The nanobody covers a patch of its GTPase target where helices lie beside an exposed strand. The helices offer a mix of nonpolar and charged side chains, and the strand offers a backbone edge for hydrogen bonding. Every structure here is a computer model, and every effect on binding is a prediction from the modelled interface rather than a measurement.

Target sequence: MSPSLSRYLKDFSAEQAPPPPVIPTISFAEEPIFADIPAEPPVDVEAERREAYAEGQEAATLELGEKHRAELEAIEATHREELEALEAKYKVEMAEQIAEKLKAIAAALGDAVSVETAKALSPIMTEELIERAVADLATLVTVAILDGEAGPITVSGPRDLFDNLSEHLGEHAELLRHVEAEDVDLTVTIGESVLVTRMSAWADSLRKVLE

Starting nanobody: QVQLVESGGGLVQAGDSLRLSCAASGRSLSGARLAWFRQAPGKEREFVAAIFWSDGSTYYADSVRGRFTISKDNAKNTVNLRMNSLKSEDTAIYYCAAIYLPPYLMNTDSSLYQYWGQGTQVTVSS

The two are predicted to dock like this:
């Protein structure tokens, strides 16, 4: 917020009166100086000048007052619009912060539940994950073979997992060539297509949840 | 049923960048793999990149690794492929595809993907 608004309001009571009409319009009085002209003009010229000056000063004061009032009304309308915009922005920012905090709370709760669940299931989940992964891999390999996927089938990975895969494939296992590798995952290459287990990536994610 | 709609294809010059987008609708993407495949004239459909919707992990073909980036936008149900340093051999029709697999499997075989988009043409001129 700018302090200049506060300062503007503080100066609102500044003097608005026009300067006094102490300097008469000399151009009318300067031209001739006739000391011998009739001593009493029918009308008091200075009195008429003072009255005209006073009327002009009053009109100028009223005009300035109207302009000042209009300026204040315009400023107040602008300030009202600015306040409404700030309120709308604040409400949006509050809602966004609440939404972000709720997401963080949900993630933290999900992590906490995940940690306790993973701790209880970790030993049996590793064996079950391996067995499910190999069984599901075998299903996908069988589908690829039956769809006429051309080319040699190479299975890279641990022998015990390869043997397990071969058991699931039955007679189709004759199409496999094993390449032993130091990996926890199996990689099956059928032509240019690749099927991979992601047990290592999933186990790493689970280990981080457990500690 | 999942409906997939690709956009962002076009003609670019070698070395340029291009961003493809795939909008998915009709079914939750929970458990889905979304992938990009491409098919050059006279060639078979080739795997490009995949993303697992649940954890955001990615897999890339060797021919595009380091040049292409696959990403997802959960709010829009979209998958994007940012292709940098494009080469003439990247010229192909790019397809968005989806499959529902367990999180412990990854698949680059196009015949196993269940849902396909119409494709968007990318042409890279020298």
């Amino acid at each position: 917020m700018s302090p200049s608004l506060s300062r503007y309001l503080k100066d609102f009571s500044a003097e608005q009166a026009p300067p006094p009409p102490v300097i008469p319009t000399i151009s009318f009085a300067e031209e001739p100086i006739f000391a011998d002209i009739p001593a009493e003009p029918p009308v008091d010229v200075e009195a008429e000048r003072r009255e005209a000056y006073a009327e002009g000063q009053e009109a100028a004061t009223l005009e300035l007052g109207e302009k000042h009032r209009a300026e204040l009304e315009a400023i107040e309308a602008t300030h009202r619009e600015e306040l409404e915009a700030l309120e709308a922005k604040y409400k949006v920012e509050m809602a966004e912060q609440i939404a972000e905090k709720l997401k963080a709370i949900a993630a933290a709760l999900g992590d906490a539940v995940s940690v306790e669940t993973a701790k209880a299931l970790s030993p049996i989940m590793t064996e079950e994950l391996i067995e499910r992964a190999v069984a599901d891999l075998a299903t996908l390999v069988t589908v690829a073979i039956l769809d006429g996927e051309a080319g040699p089938i190479t299975v890279s990975g641990p022998r015990d997992l390869f043997d397990n895969l071969s058991e699931h494939l039955g007679e189709h296992a004759e199409l496999l060539r094993h390449v032993e590798a130091e990996d926890v995952d199996l990689t099956v290459t059928i032509g240019e297509s690749v099927l991979v287990t992601r047990m290592s990536a999933w186990a790493d994610s689970l280990r981080k949840v457990l500690e | 049923q999942v409906q997939l709609v690709e956009s962002g294809g076009g003609l670019v010059q070698a070395g340029d960048s291009l961003r493809l987008s795939c909008a998915a609708s009709g079914r939750s993407l929970s458990g889905a793999r979304l992938a990009w495949f491409r098919q050059a004239p006279g060639k078979e459909r080739e795997f490009v990149a995949a993303i697992f919707w649940s954890d955001g992990s990615t897999y890339y073909a060797d021919s595009v690794r380091g040049r292409f980036t696959i990403s997802k936008d959960n709010a829009k149900n979209t998958v994007n492929l940012r292709m940098n340093s494009l080469k003439s051999e990247d010229t192909a029709i790019y397809y968005c595809a989806a499959i529902y697999l367990p999180p412990y499997l990854m698949n680059t075989d196009s015949s196993l993907y269940q849902y396909w988009g119409q494709g968007t043409q990318v042409t890279v001129s020298s």

Numbering runs sequentially along each chain and follows no antibody scheme. At the start, the nanobody's third binding loop, CDR3, makes most of the contact. Its Tyr104, Met106 and Thr108 pair backbone to backbone with target Arg198, Val196 and Val194, while its Leu101, Pro103, Tyr104, Leu105 and Leu112 rest against the helices. From CDR2, Phe52 and Ser57 meet target Arg198. Each round mutates the baseline, meaning the best nanobody so far, and is judged against it.

Round 1 tries Y104M: a probable impairment in predicted binding. The original CDR3 tyrosine lies against target Leu129, Arg132, Ala133 and Asp136, and hydrogen bonds to Asp136. Methionine is nonpolar but has neither a ring nor a hydroxyl, which may explain the loss. The mutant cannot be placed reliably on the target, so its contacts are unknown, and the baseline stands.

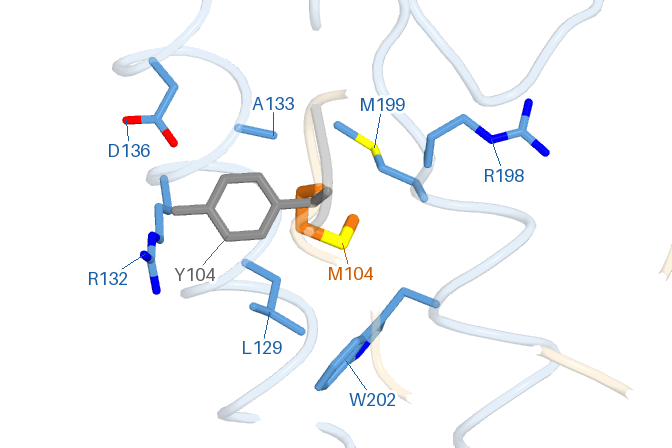
Y104M near target Leu129, Arg132, Ala133 and Asp136, with the old side chain gray, the new one orange and target residues blue. In every panel, a dashed line is a polar contact in that particular model; a bond that most other predictions lack is treated as absent in the text.

Round 2 combines Y104R and S111R, and this variant, modelled with the target, is seemingly a weaker binder. No dependable pose emerges. Arginine at 104 could in principle pair with target Asp136, but it would also bring positive charge near target Arg132. Ser111, further along CDR3, only grazes target Asp147 in the baseline. The two effects cannot be separated, and neither mutation is kept.

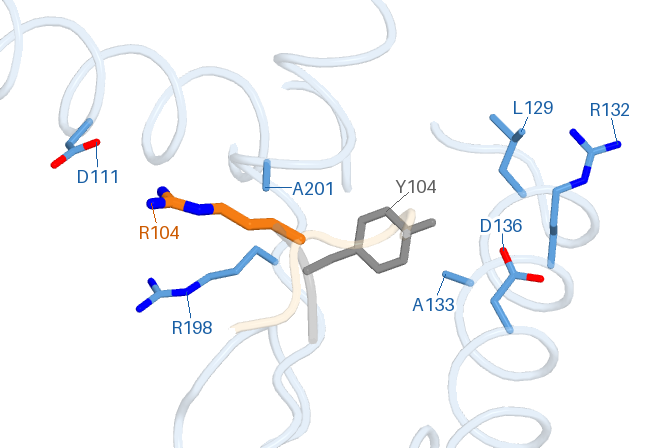
Y104R with target Leu129, Arg132, Asp136 and Arg198.

The round 3 mutant, Y104Q with S110Y, is expected to bind less avidly than the baseline and is dropped. Its position on the target is uncertain. Glutamine can form hydrogen bonds but lacks tyrosine's broad, flat face. Since binder Ser110 has no lasting contact to lose, the missing ring at 104 is the likelier cause, though added bulk at 110 may contribute.

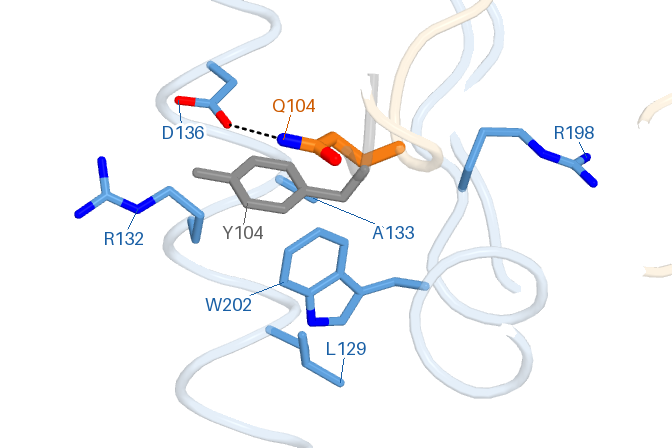
Y104Q with target Arg132, Ala133, Asp136 and Trp202.

Round 4 brings T108H: a probable setback for computed binding. Binder Thr108 sits against target Val194, pairing with its backbone and making a further hydrogen bond to that backbone. A small hydroxyl-bearing residue suits such close quarters, and a histidine ring may be too large for them. The mutant yields no trustworthy pose to check this against, and threonine stays.

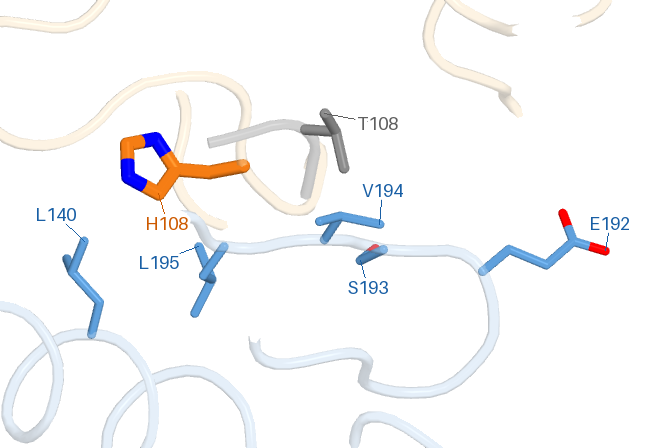
T108H, laid onto the earlier design's pose, beside target Ser193, Val194 and Leu195.

In round 5, the D109S variant is modelled as a much stronger binder. Asp109 of CDR3 rests on target Ser193, with its negative charge close to that of target Glu149. Serine is neutral and hydrogen bonds to Glu149 instead. The nanobody also shifts, bringing its Leu105 onto target Leu140. Relief of charge repulsion is a plausible reason for the gain, and D109S enters the baseline.

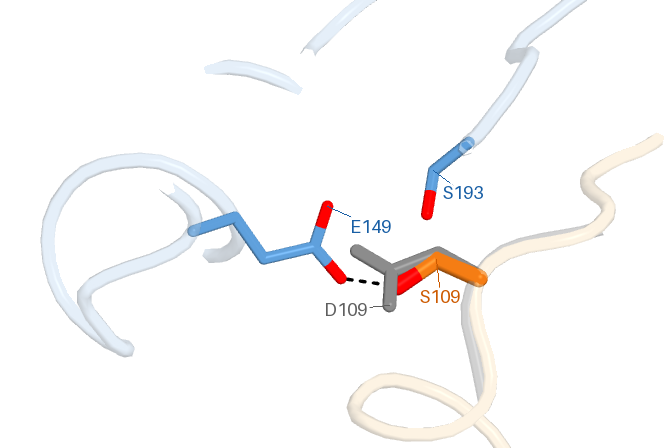
D109S beside target Glu149 and Ser193, with the old binder laid onto the new pose.

Round 6 pairs R33N with L101G, and the mutant is predicted to bind far less avidly than the baseline. Arg33, in CDR1, has no stable contact at this stage, whereas Leu101 of CDR3 leans on target Leu140. Glycine removes that nonpolar side chain and may loosen the loop. With two mutations and no reliable pose, the cause remains open. Both are discarded.

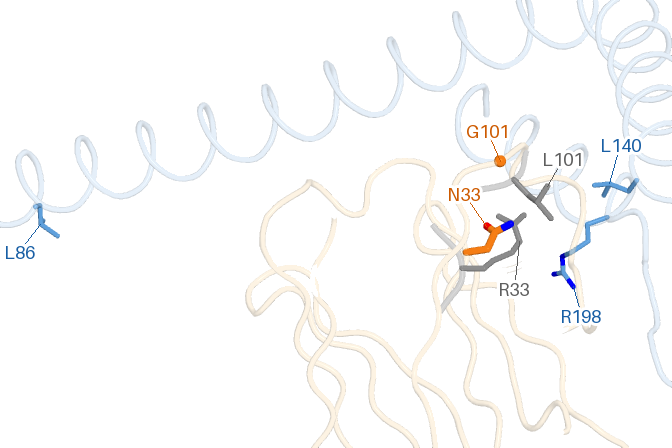
L101G and R33N with target Leu86, Leu140 and Arg198.

Round 7 tries L101Y with Q114H: probably a large impairment in predicted binding. The complex is too uncertain to read. Tyrosine may fit poorly where binder Leu101 meets target Leu140. Binder Gln114 makes no consistent contact, but replacing it could still affect the shape of CDR3, so neither mutation takes the blame alone. The baseline is unchanged.

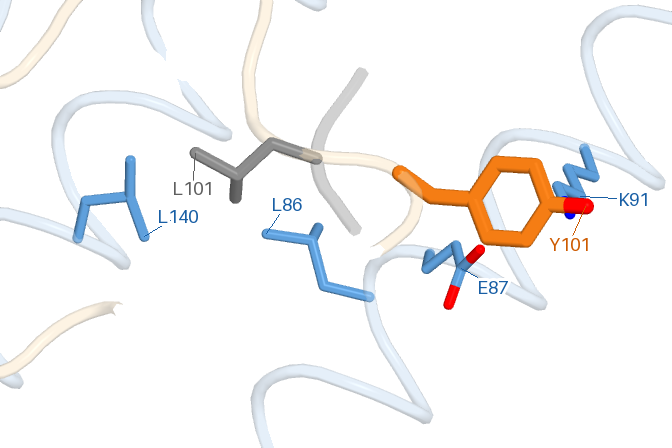
L101Y, laid onto the earlier design's pose, with target Leu86, Glu87, Lys91 and Leu140.

The Y104D variant of round 8, modelled in complex, appears to be a much weaker binder and is rejected. In the baseline, the tyrosine nestles among target Arg132, Ala133, Asp136 and Trp202. Aspartate gives up the aromatic surface and would put a negative charge beside Asp136, the tyrosine's hydrogen-bond partner. Both could hurt, although no credible pose shows where the new side chain goes.

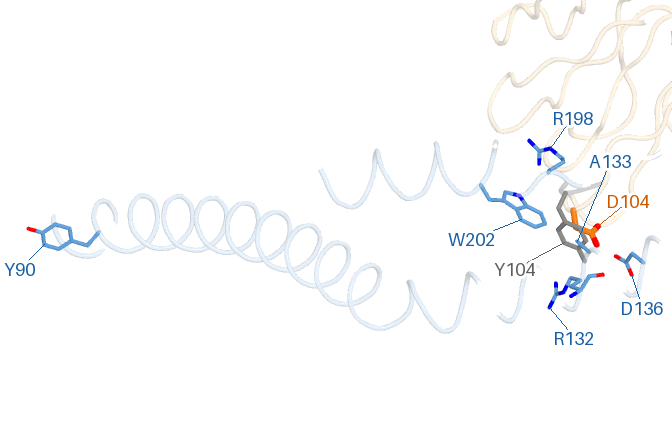
Y104D with target Arg132, Ala133, Asp136 and Trp202.

In round 9, the Y115F mutant is expected to bind about as well as the baseline. Neither tyrosine nor phenylalanine holds a contact with the target from this position at the end of CDR3, so removing the hydroxyl seems to matter little. The mutation is not carried forward.

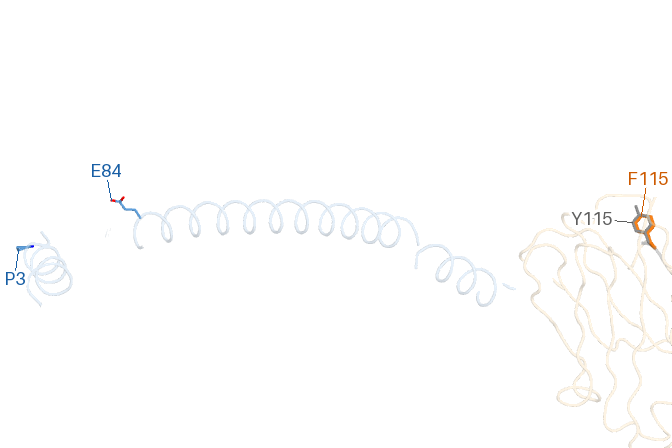
Y115F with target Pro3 and Glu84.

Round 10 brings N107Q: a probable loss of predicted affinity. Binder residue 107 lies between two residues that pair with the target strand, and both asparagine and glutamine rest on target Leu195. The contacts do not explain the result, though a longer, more flexible polar side chain may be a poorer match for leucine. Asparagine stays in the baseline.

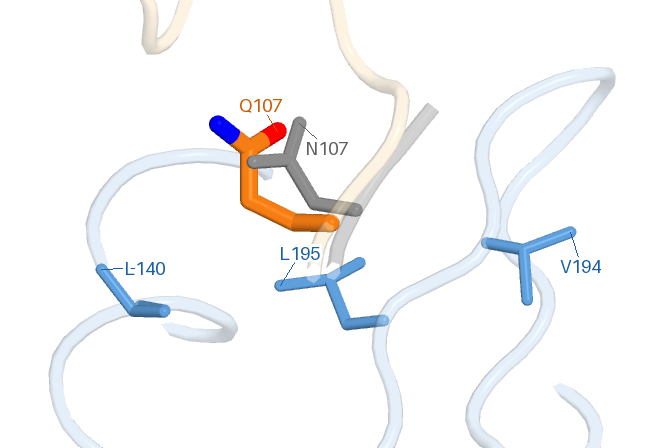
N107Q with target Leu140, Val194 and Leu195.

Round 11 combines Y100L and P102Y in CDR3, and the modelled variant is seemingly a weaker binder. Position 100 has no settled contact before or after. Binder Pro102 only brushes target Asp136, while the tyrosine replacing it lies against Asp136 and Leu140. The pose moves, bringing binder Tyr59 onto target Val196 and binder Leu112 onto target Leu140. In exchange, binder Leu101 leaves Leu140, and binder Pro103 loses its backbone hydrogen bond to target Arg198 and its contact with Trp202. Pro102 may help shape the loop for its neighbours, but it is not tested alone. Neither mutation is kept.

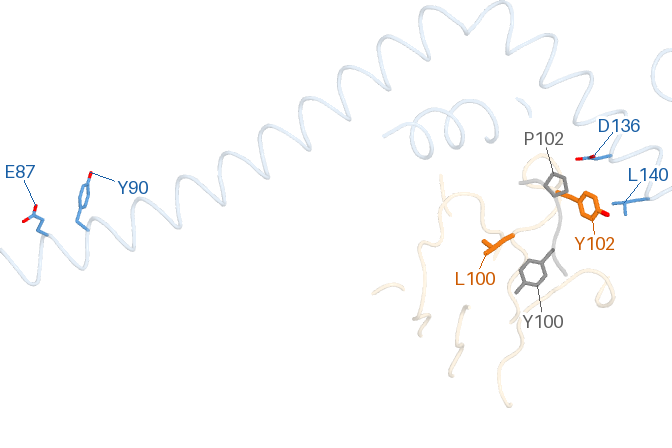
P102Y and Y100L with target Glu87, Tyr90, Asp136 and Leu140.

The S111E mutant of round 12 is predicted to bind less avidly than the baseline. Binder Ser111 hydrogen bonds to target Glu149 in the current pose, and glutamate replaces that bond with a close approach of two negative charges. This probably recreates the kind of repulsion that D109S removes, and the mutation is set aside.

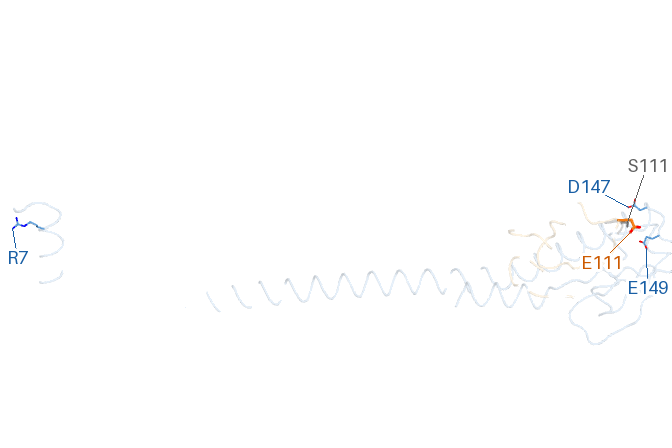
S111E with target Arg7, Asp147 and Glu149.

Round 13 tries S111L: a probable improvement in computed binding. Leucine gives up the hydrogen bond to target Glu149 and lies along the target's Asp147, Gly148 and Glu149. As the pose adjusts, binder Leu112 picks up target Leu140 and Ala144, while binder Leu105 leaves Leu140. Even an acidic stretch has backbone and methylene surface to cover, and covering it without adding charge seems worth more than the serine's bond. S111L joins D109S in the baseline.

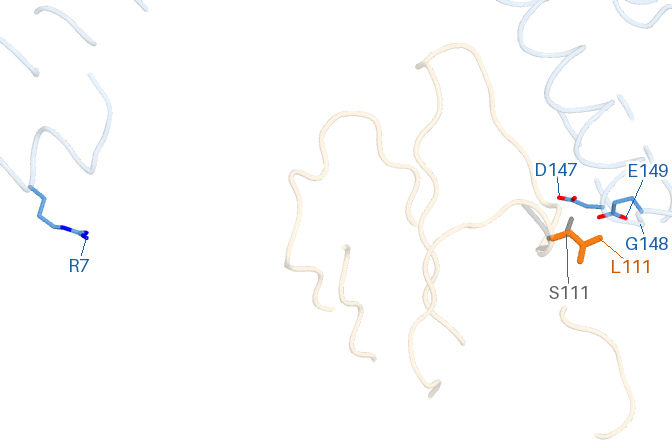
S111L with target Asp147, Gly148 and Glu149.

Round 14 pairs F52V with N107V, and the variant is modelled as a stronger binder. In CDR2, Phe52 by now only skims target Arg198, whereas the smaller valine settles against it. Binder Val107 keeps the contact with target Leu195, and its nonpolar, beta-branched side chain generally suits both a leucine neighbour and an extended backbone. The nanobody shifts so that its Tyr59 hydrogen bonds to target Arg198 and its Tyr104 reaches target Met199, while its Leu101 and Leu112 leave target Leu140. Either mutation or both could supply the gain, and both are carried forward.

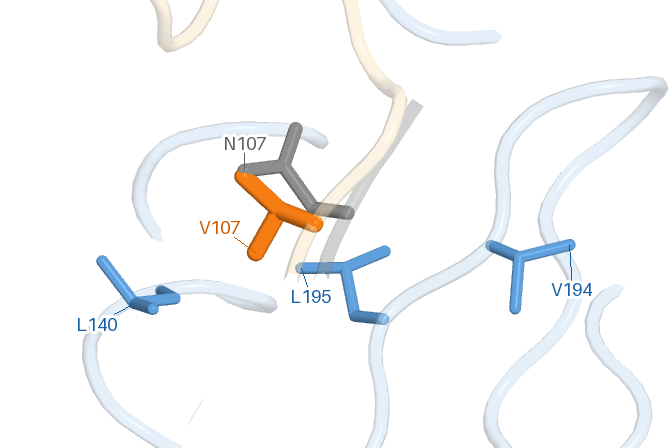
N107V with target Leu140, Val194 and Leu195, the old binder laid onto the new pose.

In round 15, the Y59W mutant is expected to bind much as the baseline does. The CDR2 tyrosine hydrogen bonds to target Arg198, and tryptophan lies against the same arginine instead. Aromatic rings often associate favorably with arginine, so one interaction may offset the loss of the other. Tyrosine is retained.

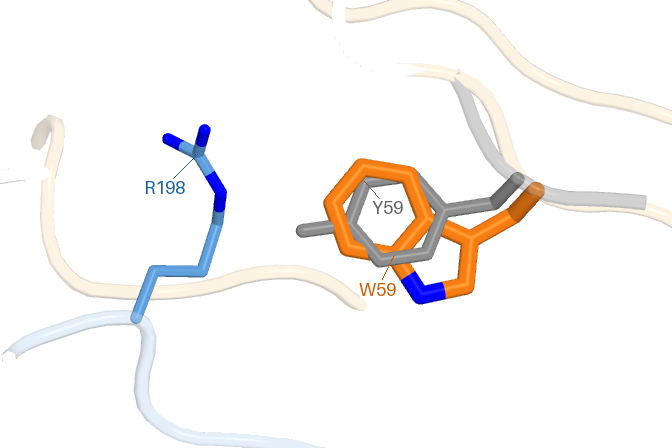
Y59W with target Arg198.

Round 16 brings R33W with Y104R: probably a severe impairment in predicted binding. Binder Arg33 now sits near the like charge of target Arg198, which tryptophan would relieve. However, binder Tyr104 is bedded among target Leu129, Arg132, Ala133, Asp136, Met199 and Trp202, and a flexible, charged arginine is unlikely to fill that site as well. This reading fits the earlier rounds at 104, but the pose is unresolved and R33W is not isolated. Neither is adopted.

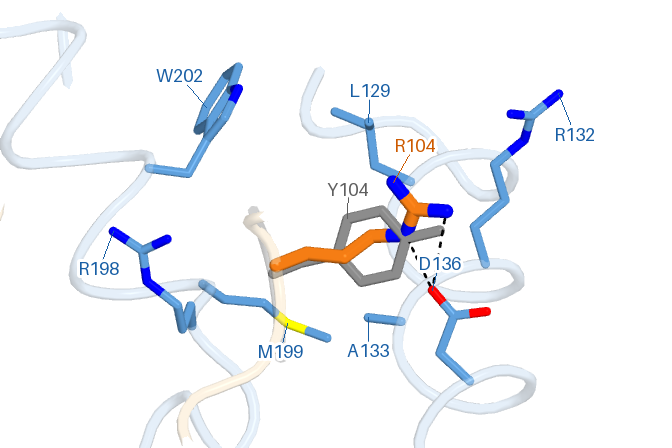
Y104R with target Leu129, Arg132, Asp136, Met199 and Trp202.

The S109L variant of round 17, modelled with the target, is seemingly no different as a binder and is not kept. Leucine trades the serine's hydrogen bond and contact with target Glu149 for contact with target Ala144 and Ser193. Binder Thr108 closes onto target Val194, while binder Leu111 and Leu112 lose target Gly148 and Ala144, respectively. Since serine and leucine fare alike, the gain in round 5 probably owes more to removing aspartate than to a particular hydrogen bond.

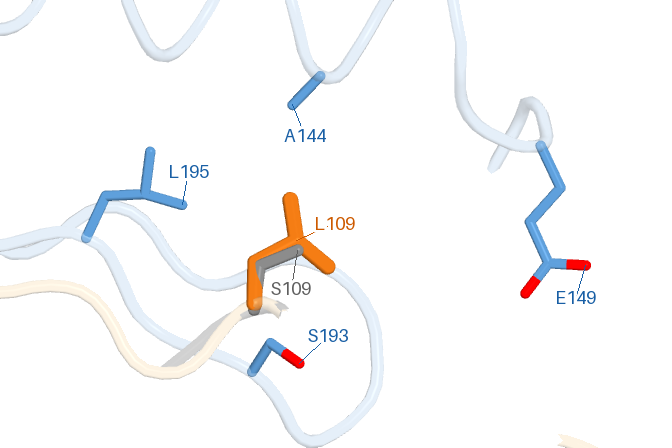
S109L with target Ala144, Glu149, Ser193 and Leu195.

The best design overall carries F52V, N107V, D109S and S111L. It is predicted to bind far better than the starting nanobody, and its interface is modelled with confidence.

Final nanobody: QVQLVESGGGLVQAGDSLRLSCAASGRSLSGARLAWFRQAPGKEREFVAAIVWSDGSTYYADSVRGRFTISKDNAKNTVNLRMNSLKSEDTAIYYCAAIYLPPYLMVTSSLLYQYWGQGTQVTVSS

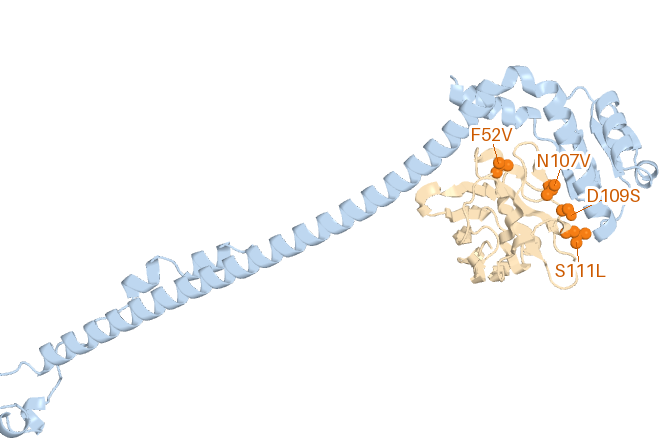
The whole final complex, with the target pale blue, the binder pale orange and the side chains that differ from the start as orange spheres.

The predictions favor a binder whose CDR3 runs along the target strand, with positions 104, 106 and 108 pairing with the backbone of target Arg198, Val196 and Val194. At binder position 104 they favor tyrosine, with its ring against the helices and a hydrogen bond to target Asp136; every variant replacing it fares worse. Threonine is preferred to histidine at 108. At 107, facing target Leu195, compact valine is favored in company with Val52, while glutamine is disfavored. Binder Pro103, Leu105 and Leu112 supply nonpolar contact with the helices, although none is tested by mutation.

Near target Glu149, the predictions favor neutral binder side chains: serine or leucine at 109, and leucine at 111. Around target Arg198, the final model has CDR2 providing nonpolar contact from Val52, a salt bridge from Asp55 and hydrogen bonds from Ser57 and Tyr59, with tryptophan serving about equally at 59. The clearest things to avoid are acidic residues at binder positions 109 and 111 and the loss of Tyr104. Binder Leu101 and Pro102 also look best left in place, though that evidence comes only from paired mutations.